Substitutions in an antibody Fv against a bacterial CGGC domain protein

The target was a bacterial CGGC domain-containing protein, or possibly one domain of it. Its site consisted mostly of helices and loops, mixing lysines with hydrophobic and small polar side chains.

Target sequence: MARIVIIACKKVRDVTCISCMKCFKGIRERAGEFSRYQNEPLELVALGDCGDCPGLVMPKLALIKDLAKVLDSDFDVVHLGTCVVKATKTAQCPIDLEATARRIKEILGKEVVIGTHPW

Starting Fv: VH: QVQLVQSGAEVKKPGASVKVSCKGSGYIFEIYEIHWVRQAPGQRLEWIGEIQPGYGNIRYNQKFKGRVTLTVDISASTAYMELSSLRSEDTAVYYCARADFELENFDIWGQGTLVTVSS VL: DVVMTQSPLSLPVTPGEPASISCRSSQSLDDDYDPMNLNWYLQKPGQSPQLLIYGISSRDSGVPDRFSGSGSGTDFTLKISRVEAEDVGVYYCMQTYEDPYTFGQGTKVEIK

In silico complex, binder last:
Amino acid sequence: MARIVIIACKKVRDVTCISCMKCFKGIRERAGEFSRYQNEPLELVALGDCGDCPGLVMPKLALIKDLAKVLDSDFDVVHLGTCVVKATKTAQCPIDLEATARRIKEILGKEVVIGTHPW
Amino acid sequence: QVQLVQSGAEVKKPGASVKVSCKGSGYIFEIYEIHWVRQAPGQRLEWIGEIQPGYGNIRYNQKFKGRVTLTVDISASTAYMELSSLRSEDTAVYYCARADFELENFDIWGQGTLVTVSS
Amino acid sequence: DVVMTQSPLSLPVTPGEPASISCRSSQSLDDDYDPMNLNWYLQKPGQSPQLLIYGISSRDSGVPDRFSGSGSGTDFTLKISRVEAEDVGVYYCMQTYEDPYTFGQGTKVEIK
């Protein structure tokens, strides 16, 4: 059983990929970075966003982790969405993807995958 | 039917400005980027810039040195490109194209607007 | 700026035969987290460009399966398995790896 949290780009989530429907399609099809879960059940524990530019990724993930414990809904992997990756290239997102992934692992003890759906 | 319809051809003198419009229909305008591309006679296509109507992000090809301004009117589902300080080498067909933020695919193009700069 | 170079620049074809167009970039378009950086367009005579392939190998909706794209690094290819009369026009590659987005010079495909 893979238990994951997705962090999307706030701009994209509110405008172009409302309710993260591309991520739901990717999960259903095990496409893109979700292909790592091809042979196991996959649970999406939470789907959030960076909060505000330049982003509140760390504080939001800390709160998600605390609430997941309260709800008996723990998770192992954080996906930084494909929309976040694109935003660093074309929407002036200041997030350093690799540094953020290191901080998530070191501070919150969660594995990080950079990317989600391939489209 | 998804389409982009551009304003008509323009003849301008050097030093003038031109403003080309691009009206989208058949889709929710603010979800997609609008890119501008030009093609001078016998020349390759040249990217001018893009605007995302939903969250207002704008990128410009630095080649145009602040001569280009991209704007939108969401209520009219219309994007505008204004090019100032026109030179004879700005004679070209100007296209708008929409793109998915994550794909940058330019899947729908306007019919083109010929701008002729002559003395 | 990334320079895109197409080969050949002119491609006379016989209908029913295969065609292949090369697009080469001045630097690698590979990206660990965003690998879909090369598109192909067809501009038929008197028309706007139309999307054929995005993300190196994905066909746009309605594009016949005789069109295929492939490649990585600096070398990309568009193949037409059997050229038809309606395939004439100028084919362009475009990179979306970095600003400014840039196009190849075009490959004019025509019936000989």
């Amino acid at each position: 059983m893979a238990r994951i949290v997705i962090i999307a780009c706030k701009k994209v989530r509110d405008v172009t990929c409302i309710s993260c429907m591309k991520c739901f399609k990717g999960i259903r099809e095990r496409a893109g970075e979700f292909s790592r879960y091809q042979n196991e059940p996959l649970e999406l524990v939470a789907l959030g966003d960076c909060g505000d530019c330049p982003g509140l990724v760390m504080p939001k993930l800390a709160l998600i982790k605390d609430l997941a414990k309260v709800l008996d809904s723990d998770f192992d992997v954080v996906h930084l969405g494909t929309c976040v990756v694109k935003a660093t290239k074309t929407a002036q997102c200041p997030i350093d993807l690799e540094a953020t992934a290191r901080r998530i692992k070191e501070i919150l003890g969660k594995e990080v995958v950079i990317g989600t759906h391939p489209w | 039917q998804v389409q982009l319809v551009q304003s008509g051809a323009e003849v301008k003198k050097p030093g003038a400005s031109v403003k080309v419009s691009c009206k989208g229909s058949g889709y929710i305008f603010e979800i997609y980027e609008i890119h501008w591309v030009r093609q001078a006679p016998g020349q390759r296509l040249e990217w001018i810039g893009e605007i995302q109507p939903g969250y207002g992000n704008i990128r410009y090809n630095q080649k145009f040195k602040g001569r280009v301004t991209l704007t939108v009117d969401i209520s009219a589902s219309t994007a505008y490109m204004e090019l100032s300080s026109l030179r004879s080498e700005d004679t070209a067909v100007y296209y708008c194209a929409r793109a998915d933020f994550e794909l940058e695919n330019f899947d729908i193009w306007g019919q083109g607007t010929l701008v002729t700069v002559s003395s | 700026d990334v320079v895109m170079t197409q080969s050949p620049l002119s491609l006379p074809v016989t209908p029913g035969e295969p065609a292949s167009i090369s697009c080469r970039s001045s630097q690698s378009l590979d990206d660990d987290y965003d690998p879909m950086n090369l598109n192909w367009y067809l501009q038929k005579p008197g028309q706007s460009p139309q999307l054929l392939i995005y993300g190196i190998s994905s066909r746009d909706s309605g594009v016949p399966d005789r069109f295929s794209g492939s490649g990585s690094g600096t070398d990309f290819t568009l193949k037409i398995s059997r050229v038809e009369a309606e395939d004439v026009g100028v084919y362009y590659c475009m990179q979306t790896y970095e600003d400014p987005y840039t196009f190849g010079q075009g490959t004019k495909v025509e019936i000989k």

Every structure and every effect on binding here was computed rather than measured, with outcomes reflecting how a prediction rated the interface. Antibody residues carry HC (heavy chain) or LC (light chain) and are numbered sequentially along each chain; residues without a prefix belong to the target. Each step began from the best design so far.

Step 1, HC p.Ile31Ala + LC p.Asp32Lys, was predicted to bind better and was carried forward. In CDR-H1, HC Ile31 had rested against Thr16, which alanine only grazed. In CDR-L1, LC Asp32 had lacked a stable partner, whereas lysine formed a salt bridge with Glu98. That charge pairing plausibly helped, though neither substitution was tested alone.

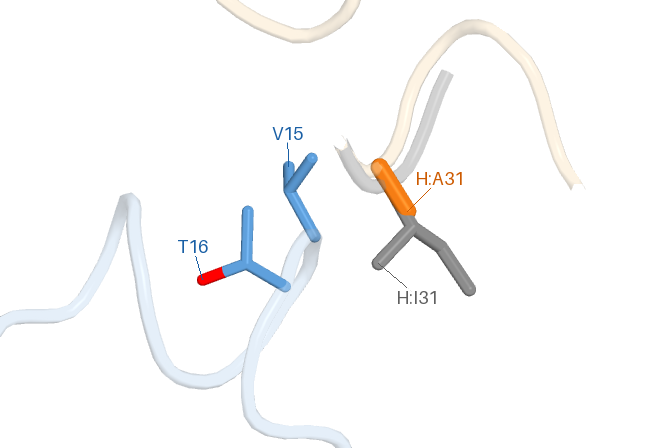
HC p.Ile31Ala is shown with the old side chain gray, the new one orange, and target Val15 and Thr16 blue. Only one of the repeated predictions is pictured each time, with dashes for its possible hydrogen bonds; the description keeps to bonds found in a majority of the models.

Step 2, HC p.Tyr55Ile + HC p.Asn57Thr + HC p.Glu102Tyr + LC p.Tyr33His, improved predicted binding and became the best design so far. In CDR-H3, HC Tyr102 traded glutamate's salt bridge with Lys22 for broad packing that included Cys17, Lys22, His117 and Trp119, a surface apparently suited to a ring. In CDR-H2, HC Ile55 still touched Lys11 and Val15, while HC Thr57 lost a hydrogen bond to the Thr90 backbone. LC His33 left Val85 but bonded to the Ile114 backbone. Their separate contributions were unresolved.

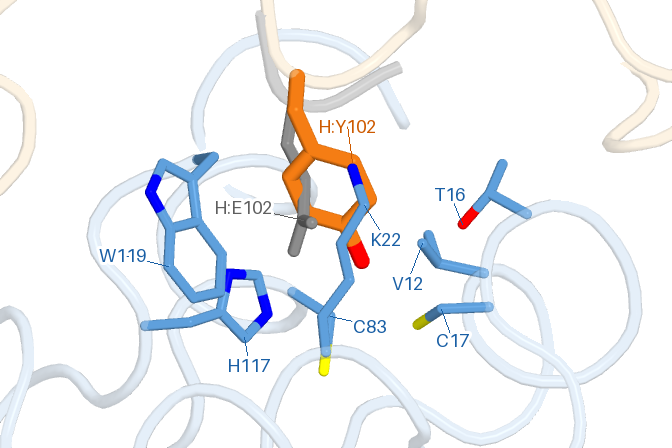
HC p.Glu102Tyr is shown among target Cys17, Lys22, His117 and Trp119.

Step 3, HC p.Gln52His + HC p.Tyr102Asn, was predicted to bind worse and was dropped. HC His52 gained contact with Thr16, but HC Asn102 kept only Lys86 and Trp119 of the ring's partners. Asparagine was probably too small to cover this surface.

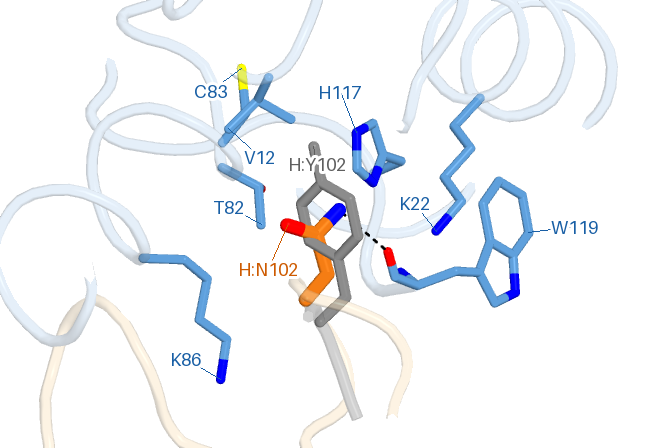
HC p.Tyr102Asn is shown near target Lys22, Lys86 and Trp119.

With HC p.Arg59Ser + HC p.Phe101Leu, step 4 was predicted to bind far worse and was discarded. HC Arg59 had lain against Thr90, and HC Phe101 against Val12, Thr16, Lys86 and Ala91. The variant could not be placed reliably on the target, so lost packing was only a possible explanation.

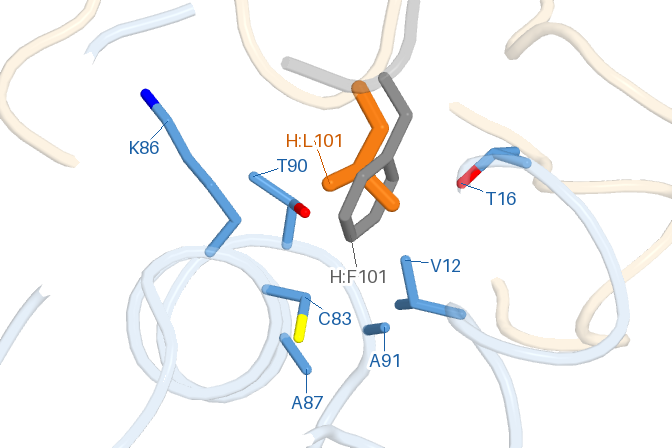
HC p.Phe101Leu is shown with target Val12, Thr16, Lys86 and Ala91.

Step 5 combined HC p.Gly54Pro + HC p.Arg59Asn + HC p.Tyr102Arg + LC p.Tyr97Trp. Predicted binding was far worse, and none was kept. HC Arg102 retained only Thr82 and Trp119, and its charge may have been unwelcome near Lys22 and Lys86. In CDR-L3, LC Trp97 lost a backbone hydrogen bond to Lys89. New contacts from HC Pro54 to Val15 and HC Asn59 to the Thr90 backbone evidently did not compensate.

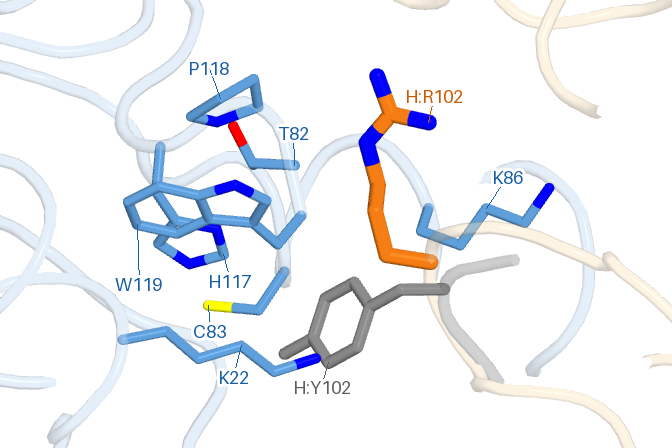
HC p.Tyr102Arg is shown beside target Lys22, Thr82, Lys86 and Trp119.

Step 6, HC p.Thr57Asn + HC p.Ile58Thr + HC p.Tyr102Glu + LC p.Asn37Asp, was also predicted to bind far worse and was set aside. HC Glu102 recovered the Lys22 salt bridge but gave up Cys17, Thr82 and Trp119. HC Asn57 regained its Thr90 bond, while HC Thr58 lost a backbone bond to Gln92 and LC Asp37 lost a faint contact with Lys89. HC Ile55 also came away from Lys11 and Val15.

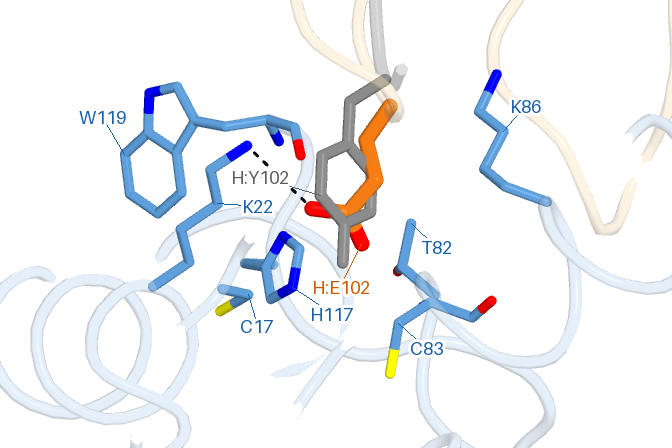
HC p.Tyr102Glu is shown with target Cys17, Lys22, Cys83 and His117.

Predicted binding worsened in step 7, HC p.Ile55Arg + HC p.Thr57Lys + LC p.Tyr97Asn, which was not retained. HC Arg55 exchanged packing against Val15 for a hydrogen bond to Thr16, HC Lys57 lost Gln92, and LC Asn97 lost the backbone bond to Lys89. Extra positive charge may have suited this lysine-rich face poorly.

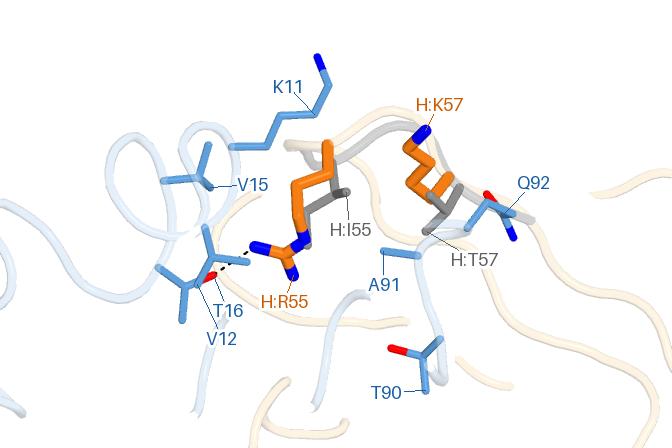
HC p.Ile55Arg + HC p.Thr57Lys is shown near target Lys11, Val15, Thr16 and Gln92.

Step 8, HC p.Glu33Asp + HC p.Thr57Asn + HC p.Tyr102Glu + LC p.His33Tyr, left predicted binding about the same and was not adopted. HC Glu102 again swapped broad packing for the salt bridge, and HC Asp33 lost a marginal touch on Thr90. HC Asn57 bonded to the Thr90 backbone, and LC Tyr33 covered Val85, Glu98 and Ile114. Gains may have offset losses, and the contrast with step 6 suggested that HC Glu102 alone did not explain that large drop.

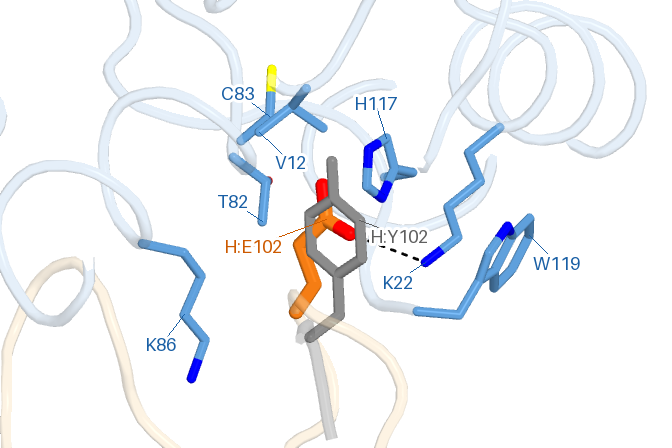
HC p.Tyr102Glu is shown among target Lys22, Cys83, Lys86 and His117.

Step 9, HC p.Gly54Thr + LC p.Tyr101Asp, was predicted to bind worse and was dropped. HC Thr54 pressed against Val15, which glycine had only brushed, but neighboring HC Ile55 lost that contact, perhaps through crowding. LC Asp101 lost tyrosine's light touch on Thr90, and HC Phe101 left Ala91.

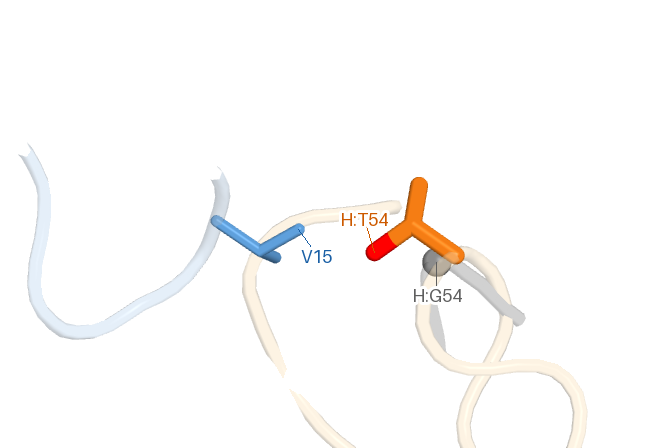
HC p.Gly54Thr is shown beside target Val15.

In step 10, HC p.Ile55Leu + HC p.Ile58Val + HC p.Tyr102Lys made predicted binding worse and was rejected. HC Leu55 added Val12, but HC Val58 lost the backbone bond to Gln92. HC Lys102 reached only Thr82, Lys86 and Trp119, again suggesting that a flexible cation was a poor replacement for the ring.

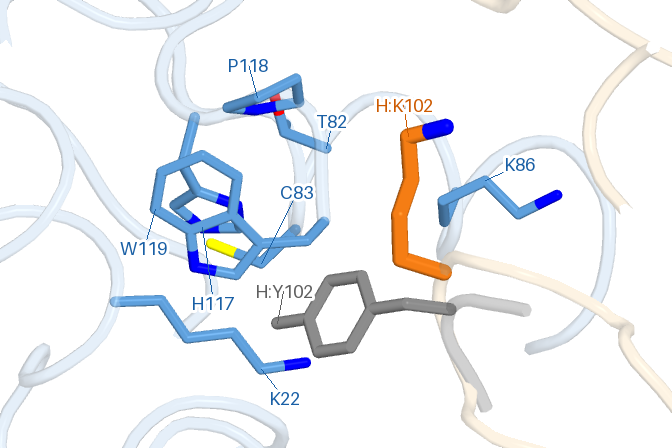
HC p.Tyr102Lys is shown with target Thr82, Lys86 and Trp119.

Step 11, HC p.Gln52Val + HC p.Phe101Tyr + HC p.Glu104Leu, was predicted to bind far worse and was discarded. HC Gln52 and HC Glu104 had only skimmed the target, whereas HC Phe101 had been well packed. An added hydroxyl might not have fitted there, but no dependable complex emerged to show the cause.

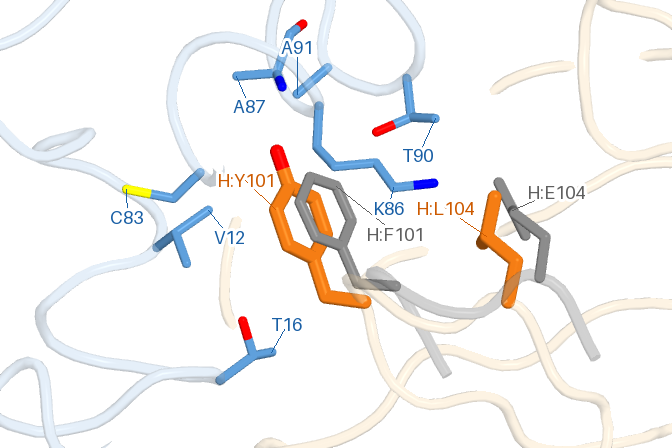
HC p.Phe101Tyr + HC p.Glu104Leu is shown with target Val12, Lys86, Thr90 and Ala91.

Step 12, HC p.Phe101Met + HC p.Tyr102Glu, gave far worse predicted binding and was not kept. Both CDR-H3 rings that had lain against the target were removed, and the new arrangement was too uncertain to interpret. Because HC Glu102 had been tolerated in step 8, albeit with other substitutions, suspicion fell mainly on losing HC Phe101.

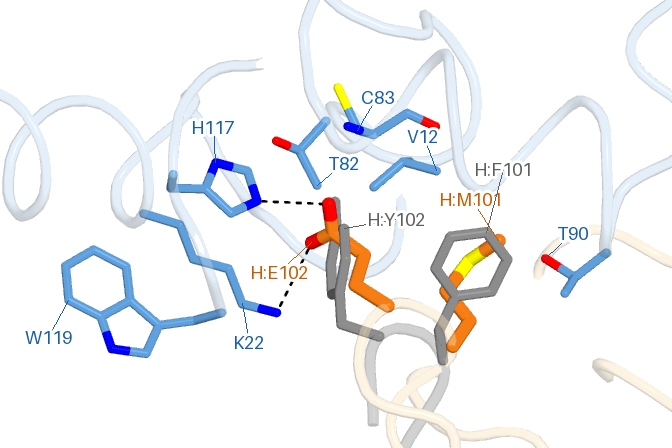
HC p.Phe101Met + HC p.Tyr102Glu is shown with target Val12, Lys22, Cys83 and Trp119.

After HC p.Arg59Asn + HC p.Tyr102Phe in step 13, predicted binding was essentially unchanged, so the step 2 design stayed. HC Phe102 kept tyrosine's partners and added Val12, implying that the ring mattered more than the hydroxyl. HC Asn59 replaced packing against Thr90 with a bond to its backbone, and now seemed an unlikely main cause of the drop in step 5.

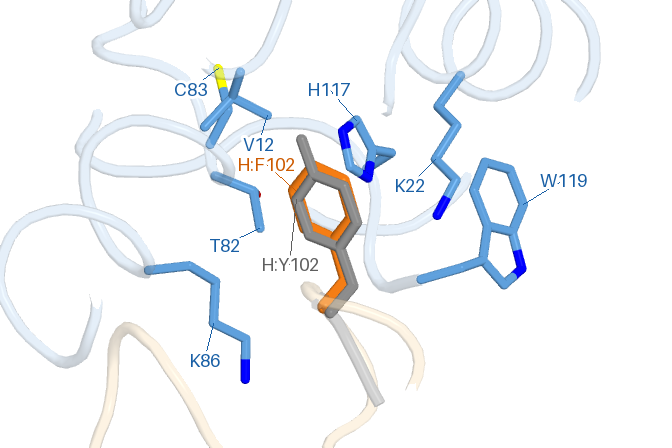
HC p.Tyr102Phe is shown among target Val12, Lys22, His117 and Trp119.

Step 14, HC p.Glu30Thr + HC p.Thr57Asn + LC p.His33Tyr, was predicted to bind better and became the best design so far. HC Thr30, like the glutamate before it, only grazed Val15. The other substitutions restored starting residues: HC Asn57 exchanged Gln92 contact for the Thr90 backbone bond, and LC Tyr33 lost the Ile114 backbone bond but added packing against Glu98. Unlike in step 8, this pair accompanied HC Tyr102, which now also reached Thr16.

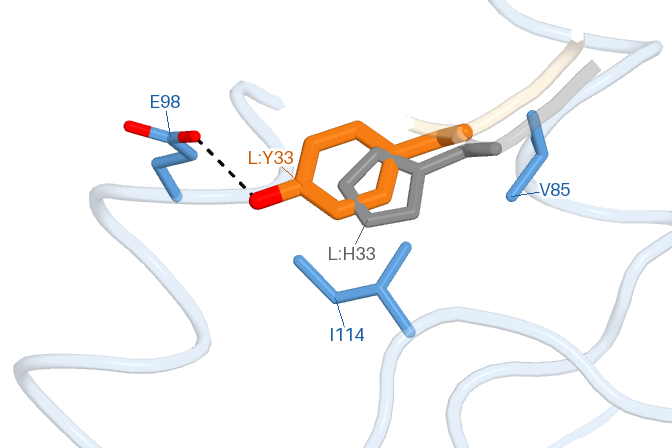
LC p.His33Tyr is shown beside target Val85, Glu98 and Ile114.

Step 15, HC p.Ala31Glu + HC p.Ile55Trp, was predicted to bind about equally well and was not adopted. HC Glu31 remained peripheral. HC Trp55 kept Lys11, Val12 and Val15 and added Ala91, but HC Phe101 lost Thr16 and Ala91, so the extra bulk may merely have redistributed packing.

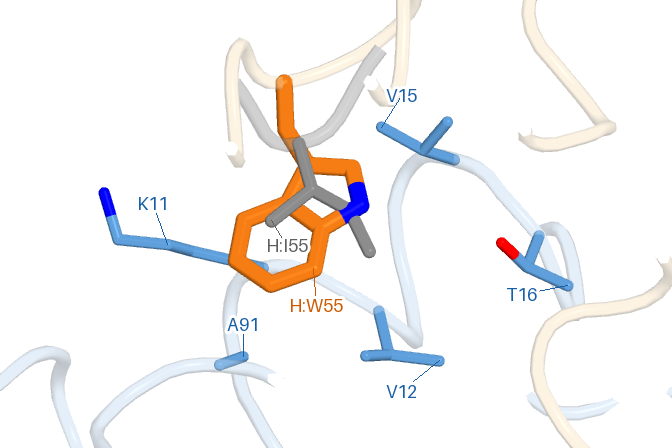
HC p.Ile55Trp is shown with target Lys11, Val12, Val15 and Ala91.

Step 16, HC p.Phe101Thr + LC p.Asp34Gln + LC p.Thr96Trp, was predicted to bind far worse and was dropped. HC Thr101 contacted only Lys86, and neutral LC Gln34 lost aspartate's salt bridges with Lys86 and Lys89. LC Trp96, like threonine, scarcely reached Lys89. Lost packing, lost charge pairing or both could have been responsible.

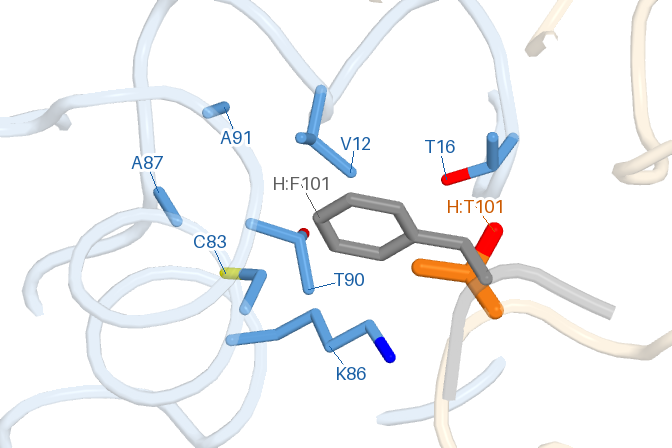
HC p.Phe101Thr is shown near target Val12, Thr16, Lys86 and Ala91.

The best design overall came from step 14 and was predicted to bind far better than the start, with a confidently modelled interface. Its net changes were HC p.Glu30Thr + HC p.Ile31Ala + HC p.Tyr55Ile + HC p.Glu102Tyr + LC p.Asp32Lys.

Final Fv: VH: QVQLVQSGAEVKKPGASVKVSCKGSGYIFTAYEIHWVRQAPGQRLEWIGEIQPGIGNIRYNQKFKGRVTLTVDISASTAYMELSSLRSEDTAVYYCARADFYLENFDIWGQGTLVTVSS VL: DVVMTQSPLSLPVTPGEPASISCRSSQSLDDKYDPMNLNWYLQKPGQSPQLLIYGISSRDSGVPDRFSGSGSGTDFTLKISRVEAEDVGVYYCMQTYEDPYTFGQGTKVEIK

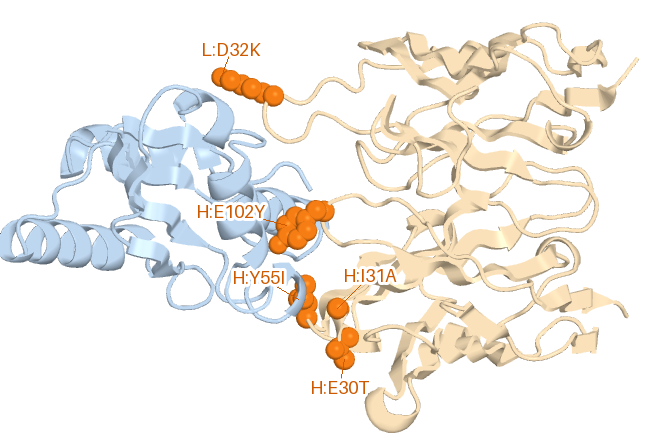
The whole final complex is shown with the target pale blue, the binder pale orange, and side chains differing from the start as orange spheres.

The predictions favored an interface centered on adjacent CDR-H3 rings: HC Phe101 against Val12, Thr16, Lys86 and Ala91, and tyrosine or phenylalanine at HC position 102, spanning Lys22, His117 and Trp119. Around them, acidic residues met target lysines, with HC Asp100 at Lys22, LC Asp31 at Lys89, and LC Asp34 at Lys86 and Lys89, although only the last was varied. The favored design also had a hydrophobic side chain at HC position 55 near Val15, HC Asn57 bonding to the Thr90 backbone, and LC Tyr33 against Glu98 and Ile114.

The predictions argued against replacing HC Phe101, putting asparagine or a positive charge at HC position 102, adding positive charges at HC positions 55 and 57, enlarging HC Gly54, or neutralizing LC Asp34. Each caution was an inference from substitutions made in combination.